User: How does this starting design, a 67-residue minibinder, sit on its target, a Panacea domain-containing protein from Lacticaseibacillus baoqingensis?

Target: MLSGMTVANAVIEYLATQDKHIQNLLLQKTLYYLNADKMIATNGEEALIADNFEKWSYGPVDPEVYQTYRKYGSQAIPAPEPETIDDFLTSEAKLDSGHYYQDKITDSDTLKRIRKVSEAIFDHYQQKPFDLVQKTHDEPAWKEAENEIKSGHLHIKYQNNEIYQFLKQEGLKSWLNLDI

Starting design: MSLREYVEILITALGKWAAENPQSENYERARRIKEEFDSGELGLTDAEWLARALDILQSIKEELERQ

A model of the two together, with the target as the first chain:
């Protein structure tokens, strides 16, 4: 499993090479569905992201990734943010290569899925991100917690199995209306 | 990215690195800069914070290169 920041920075970097600039809200949903994609591909045996997703008013959020990128509000994230000492030690030429953060993802099949799914979500939802929020609200995991969320309870965690069971049954391609 | 934001991110990374590397010769410097920055008591400028953080980062680089 990878950290949410590792996957987030790979997504931001890849999309930027395609002249596509994701905002934090869409990024959170992208990470959530990338995690689901890995669980579906592995029959529930493996997740992509080690971080816990939380159930917020606007759907699933990885809190560490959210806090990193909240400074941009609703504006596009201009570049991946350095996270580790290695990121600060790396030359500017490597950081500007367009693949530095993606290279941290050593499994080639995983990286291919990250690129494909993130770009498909961006292309379909970037002008209508609240349609994606509504999809997350329609999932049993969020819906069953709705009263708790609206009561102001914080740090309500998703369980990987509740995500996997529903999205495996529905199929991610069909649920999101994407050619993935 | 502003100078203040860069300093904040770098010092945060140094603090996280210290927590993961308690046996490093740089442990105390990395841990301490995070505590001092968060306290706000020293009243240093962003440039002064950057200089201290970069010196620690260079020392860590040298330690890692010897391993």
């Amino acid at each position: 499993m990878l950290s949410g920041m590792t996957v987030a920075n790979a997504v931001i970097e890849y999309l930027a090479t395609q002249d596509k600039h994701i905002q934090n809200l869409l990024l959170q949903k992208t990470l959530y569905y990338l995690n689901a994609d890995k669980m579906i591909a592995t029959n529930g045996e493996e997740a992509l992201i080690a971080d816990n997703f939380e159930k917020w008013s606007y759907g699933p959020v990885d809190p560490e990734v959210y806090q990193t990128y909240r400074k941009y509000g609703s504006q596009a994230i201009p570049a991946p943010e350095p996270e580790t000492i290695d990121d600060f030690l790396t030359s500017e030429a490597k950081l500007d290569s367009g693949h530095y953060y993606q290279d941290k993802i050593t499994d080639s099949d995983t990286l291919k899925r990250i690129r494909k799914v993130s770009e498909a979500i961006f292309d379909h939802y970037q002008q209508k991100p609240f349609d994606l929020v509504q999809k997350t609200h329609d999932e049993p995991a969020w819906k069953e917690a709705e009263n708790e969320i609206k009561s102001g309870h914080l740090h309500i965690k998703y369980q990987n199995n509740e995500i996997y069971q529903f999205l495996k049954q529905e199929g991610l391609k069909s649920w999101l209306n994407l050619d993935i | 990215m502003s100078l203040r934001e860069y300093v904040e991110i770098l010092i945060t990374a140094l603090g996280k690195w210290a927590a993961e590397n308690p046996q490093s010769e740089n442990y105390e410097r990395a841990r301490r800069i995070k505590e001092e920055f968060d306290s706000g008591e020293l009243g240093l400028t962003d440039a002064e914070w950057l200089a201290r953080a970069l010196d620690i980062l260079q020392s860590i680089k040298e330690e890692l290169e010897r391993q």

Reply: It has no reliable predicted placement on the target. All structures and binding outcomes here come from computation, and none from measurement. Each mutant is made from, and compared with, the best design so far, called the template. Edits always refer to the binder.

User: Could L57N give the binder a tighter hold on the target?

Reply: No, the predicted hold is looser. The edit replaces a hydrophobic leucine in helix 3 with a polar asparagine. Losing nonpolar surface may matter, but neither design sits definitely enough to show how.

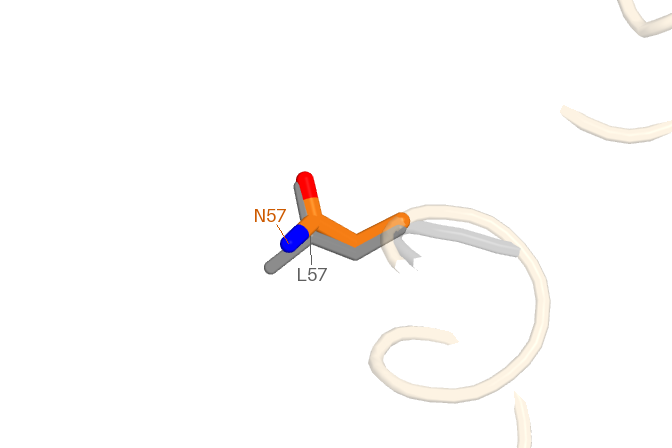
L57N, with the old binder laid onto the new pose, the old side chain gray and the new one orange; target residues, blue in close-ups, are too distant to draw. The close-ups each come from a single predicted structure, whose polar contacts are dashed; the text follows the consensus of the predictions, so the two can differ.

User: What's the verdict on K16R?

Reply: Neutral, with predicted binding about unchanged. Arginine keeps the positive charge at this helix 1 position, and the binder's placement stays uncertain.

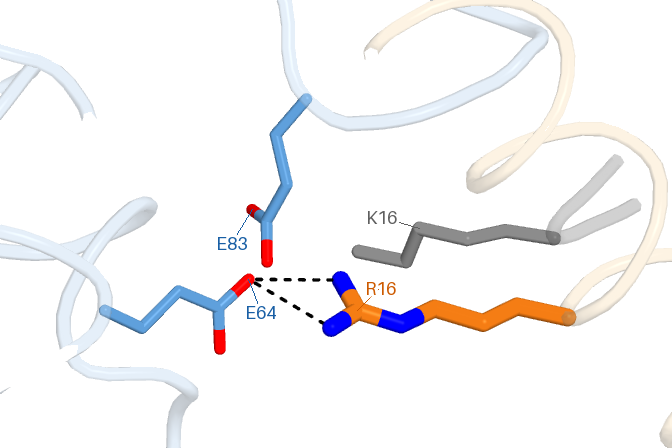
K16R, with target residues E64 and E83.

User: I'm tempted to drop L57H. Would that mean missing a better binder?

Reply: No, drop it; predicted binding declines. Histidine puts a more polar ring in place of leucine, though there are no dependable contacts to explain the decline.

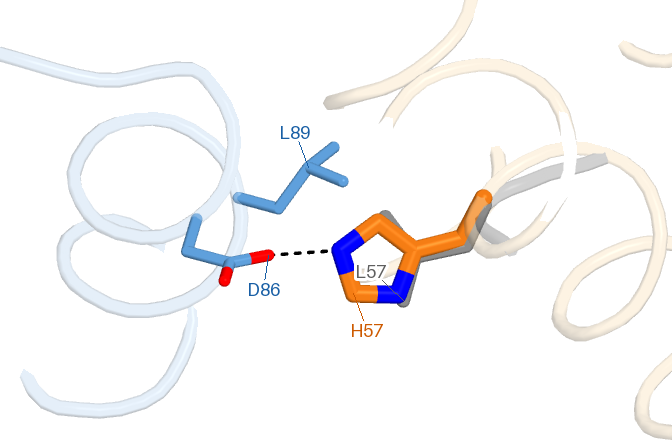
L57H, with the old binder laid onto the new pose, and target residues D86 and L89.

User: Should W17V be avoided?

Reply: Yes, modelled binding drops. Valine offers far less packing surface than tryptophan and is less suited to a helix. Either could matter in helix 1, but the pose is unresolved.

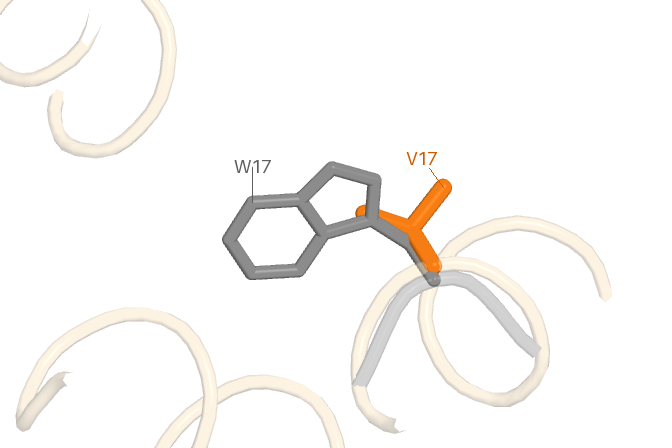
W17V, with the old binder laid onto the new pose and no target residue near enough to draw.

User: Could K61I tighten the hold?

Reply: No, a looser hold is expected. Helix 3 trades a flexible, charged lysine for a branched hydrocarbon. Neither version docks convincingly, so the cause is unclear.

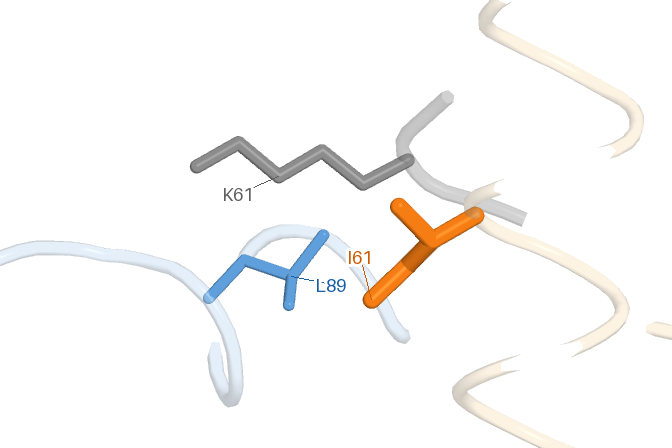
K61I, with target residue L89.

User: What's the verdict on L57F?

Reply: Unfavourable, with weaker predicted binding and still no settled pose. Phenylalanine is hydrophobic, yet it falls behind as asparagine and histidine do, suggesting that leucine's shape matters too.

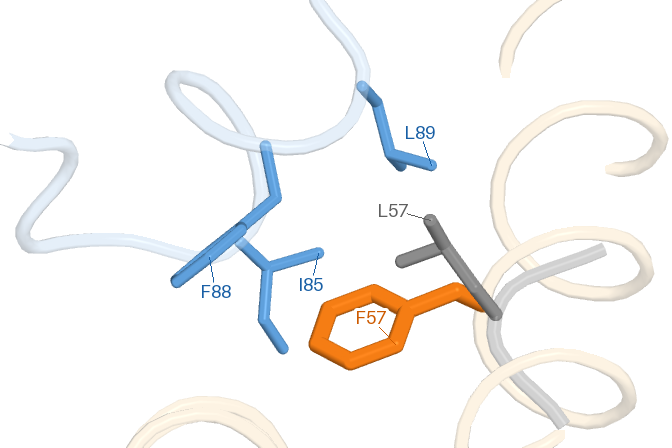
L57F, with target residues I85, F88 and L89.

User: Would skipping L42K mean missing a better binder?

Reply: Yes, keep it; it is predicted to bind better and becomes the template. The binder now has a definite pose, although its K42, in a loop, makes no consistent contact with the target. Lysine may suit an exposed loop better than leucine, but the contacts don't explain the gain.

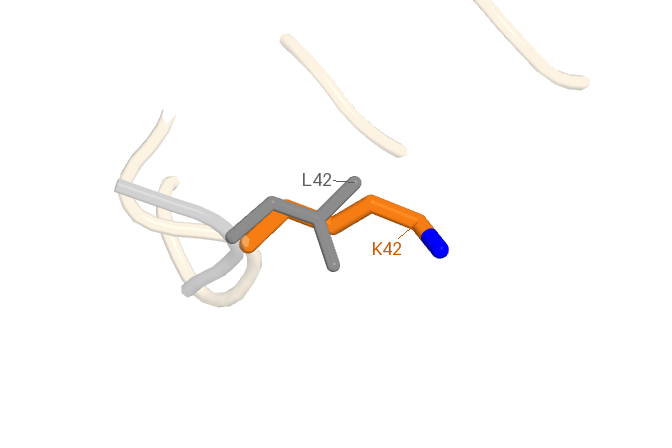
L42K, with no target residue near enough to draw.

User: Should I9A be avoided?

Reply: No, it greatly boosts predicted binding and joins L42K in the template. In helix 1, the binder's I9 rests against target E81 and F88, whereas alanine only grazes target P82 and F88. Elsewhere, binder M1 gains packing against target P82, and binder E5 against target K71. The smaller side chain probably lets the start of the binder settle closer.

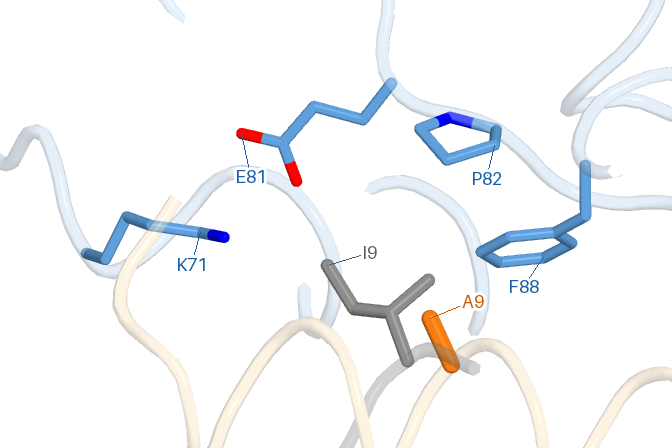
I9A, with target residues K71, E81, P82 and F88.

User: Could Y6Q give a tighter hold?

Reply: No, the computed hold is far looser. The binder's Y6, in helix 1, lies against target F88, while glutamine finds no lasting contact. Binder L57 also loses its packing on that phenylalanine, so the tyrosine ring seems to support a larger hydrophobic cluster.

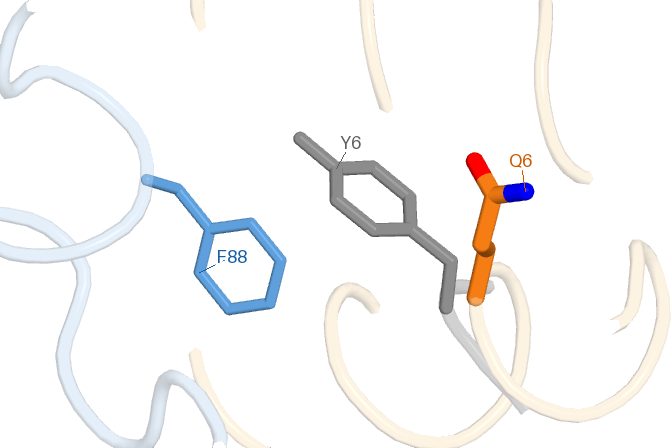
Y6Q, with target residue F88.

User: What's the verdict on L64R?

Reply: Favourable: predicted binding improves, and the edit enters the template. Leucine at this helix 3 position has no regular partner on the target, but the longer, positive arginine forms a salt bridge with target D86. Binder I60 also gains packing against target I85, so the charge pair may help seat the helix.

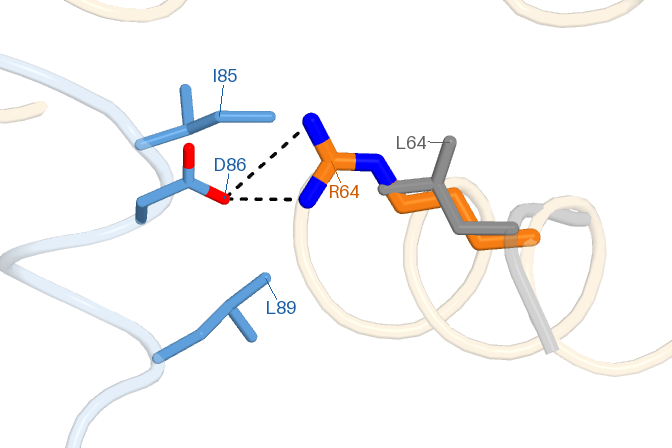
L64R, with target residues I85, D86 and L89.

User: If I drop A13I, am I missing a better binder?

Reply: No, drop it; modelled binding declines sharply. The binder's A13, in helix 1, nestles against target T84, I85 and F88. Isoleucine keeps those and adds target E83, but binder M1 loses target P82, binder A9 loses target F88, and binder E5 loses its salt bridge with target K71. Extra bulk in a snug spot appears to lever the helix away.

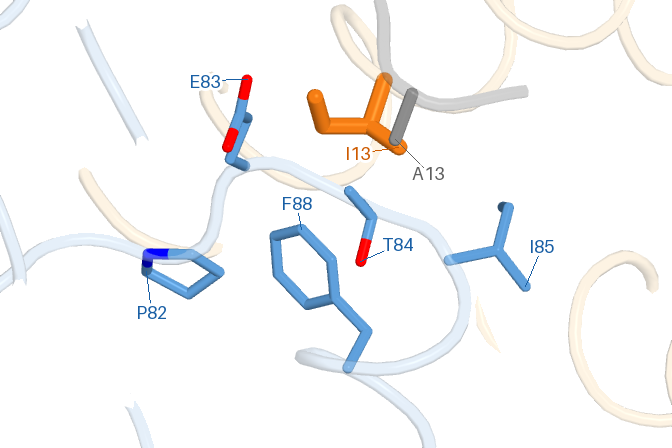
A13I, with target residues P82, E83, T84, I85 and F88.

User: Should the reversal A9I be avoided?

Reply: Yes, predicted binding drops. In this template alanine sits against target F88, and isoleucine reaches target E81 and P82 as well. Binder L14 gains packing on target I85, but binder M1 leaves target P82, and the salt bridge from binder K16 to target E83 breaks. Again, a larger residue seems to add local contact at the expense of the overall fit.

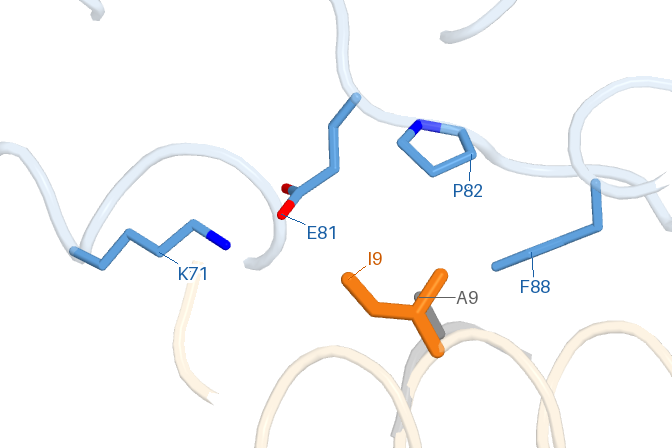
A9I, with target residues K71, E81, P82 and F88.

User: Could L14M strengthen the hold?

Reply: No, the predicted hold stays similar. Leucine at this helix 1 position just brushes target I85, and flexible methionine meets it more fully. That contact brings no clear benefit, so the template keeps leucine.

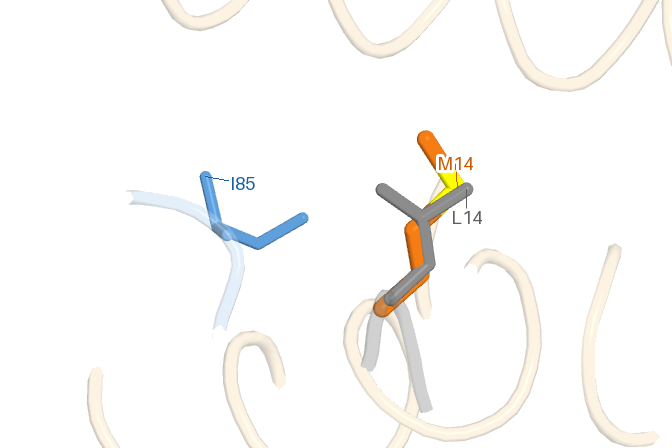
L14M, with target residue I85.

User: What's the verdict on A9E?

Reply: Unfavourable, with much weaker computed binding. Alanine's packing on target F88 gives way to a salt bridge with target K71, but the glutamate also lies near the negative target E81. Binder K16 loses its bridge to target E83, and binder I60 loses target I85. As with isoleucine, size is a likely problem, perhaps compounded here by charge repulsion.

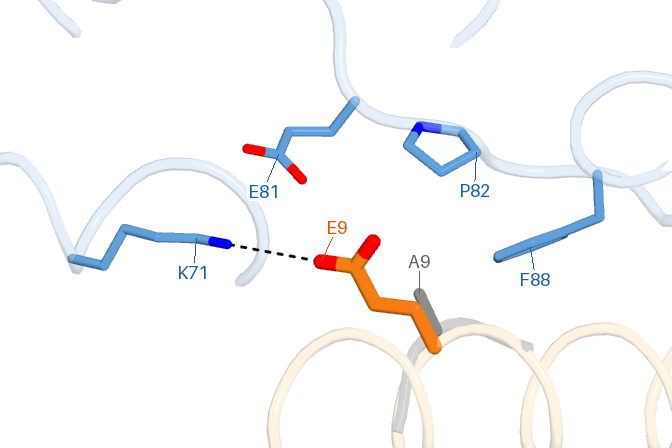
A9E, with target residues K71, E81, P82 and F88.

User: Would leaving out W17I cost me a better binder?

Reply: No, leave it out; predicted binding falls steeply. The binder's W17 leans on target I85, and with isoleucine the binder can no longer be placed reliably. Together with the earlier valine mutant, this suggests that a smaller, branched side chain cannot stand in for the broad ring.

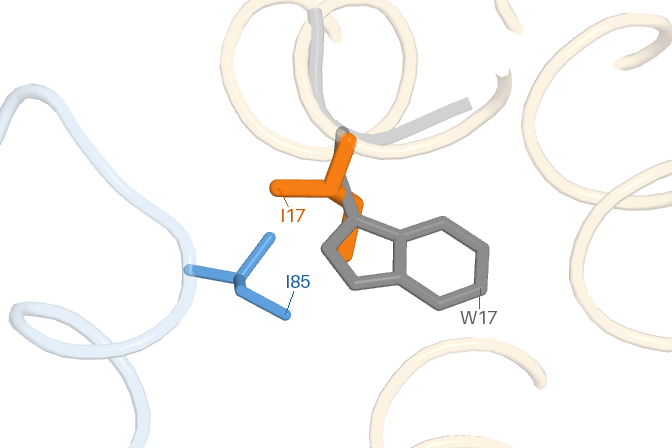
W17I, with the mutant laid onto the earlier design's pose, and target residue I85.

User: Should K61D be avoided?

Reply: Yes, binding is expected to drop a long way. Both lysine and aspartate touch target L89, but the neighbouring binder I60 loses target I85. Aspartate is a poor helix former and brings negative charge toward an acidic stretch of the target. Since isoleucine also fares worse in the starting design, lysine's reach and positive charge may both help.

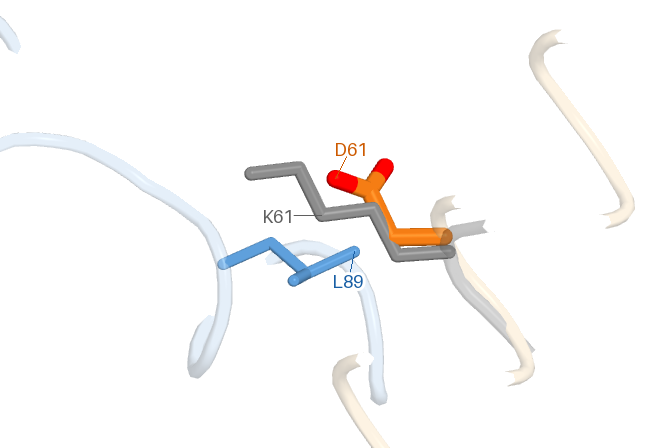
K61D, with target residue L89.

User: Could L57W give the binder a firmer hold?

Reply: No, the modelled hold is much looser. Leucine fits against target I85, F88 and L89, whereas tryptophan meets target T84, I85 and F88 with the binder in a different pose. The ring is probably too large for the original arrangement, consistent with the preference for leucine over asparagine, histidine and phenylalanine.

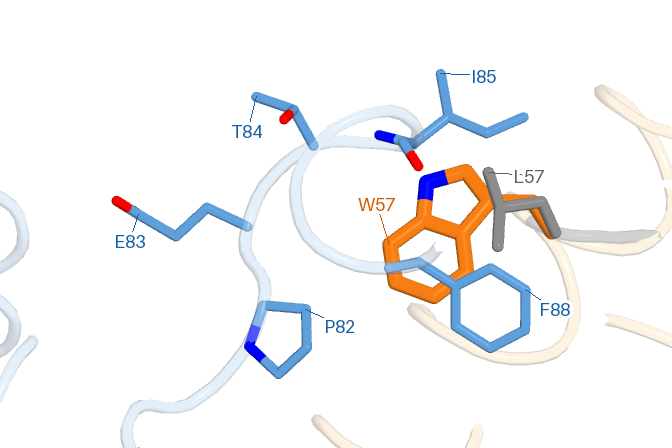
L57W, with the old binder laid onto the new pose, and target residues P82, E83, T84, I85 and F88.

User: What's the verdict on K16R in the current template?

Reply: Neutral again; predicted binding is about the same, and lysine stays. Lysine forms salt bridges with target E64 and E83, while arginine keeps only the one to E64. Either positive side chain seems adequate beside this acidic pair.

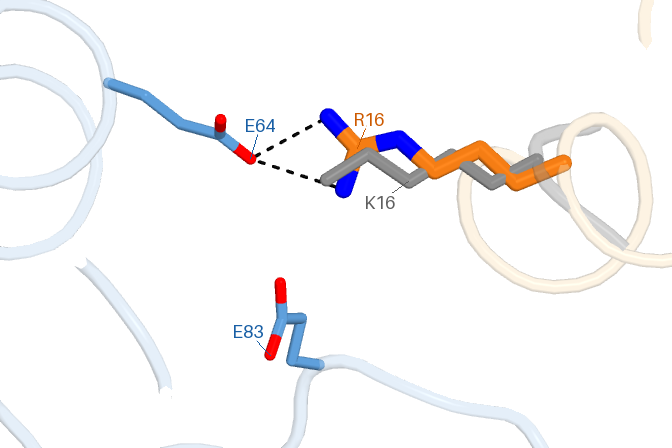
K16R in the current template, with target residues E64 and E83.

User: Which design comes out best overall?

Reply: The one carrying I9A, L42K and L64R. It is predicted to bind far better than the starting design, with a confidently modelled interface.

Final design: MSLREYVEALITALGKWAAENPQSENYERARRIKEEFDSGEKGLTDAEWLARALDILQSIKEERERQ

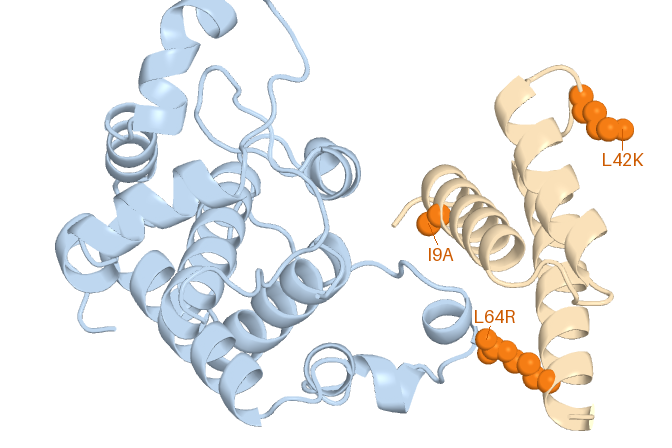
The whole final complex, with the target pale blue, the binder pale orange and the side chains that differ from the start as orange spheres.

User: So what does this target want from a binder?

Reply: The predictions favour a close hydrophobic fit around target I85, F88 and L89, supplied by binder helices 1 and 3. Binder Y6, A9 and L10 meet target F88, binder W17 and I60 cover target I85, and binder A13 and L57 touch both. The preferred binder side chains are aromatic at 6 and 17, small at 9 and 13, and leucine at 57, which shares target L89 with binder K61.

Around that core, they favour complementary charges: binder E5 with target K71, binder K16 with target E64 and E83, and binder R64 with target D86. Binder M1 adds packing on target E81 and P82, and lysine is preferred to leucine at binder position 42 despite having no steady partner.

They argue against bulk at binder positions 9 and 13, negative charge at 9 or 61, removing the rings at 6 and 17, and replacing leucine 57 or lysine 61. A new contact is predicted to be a poor trade when it displaces the ones around it.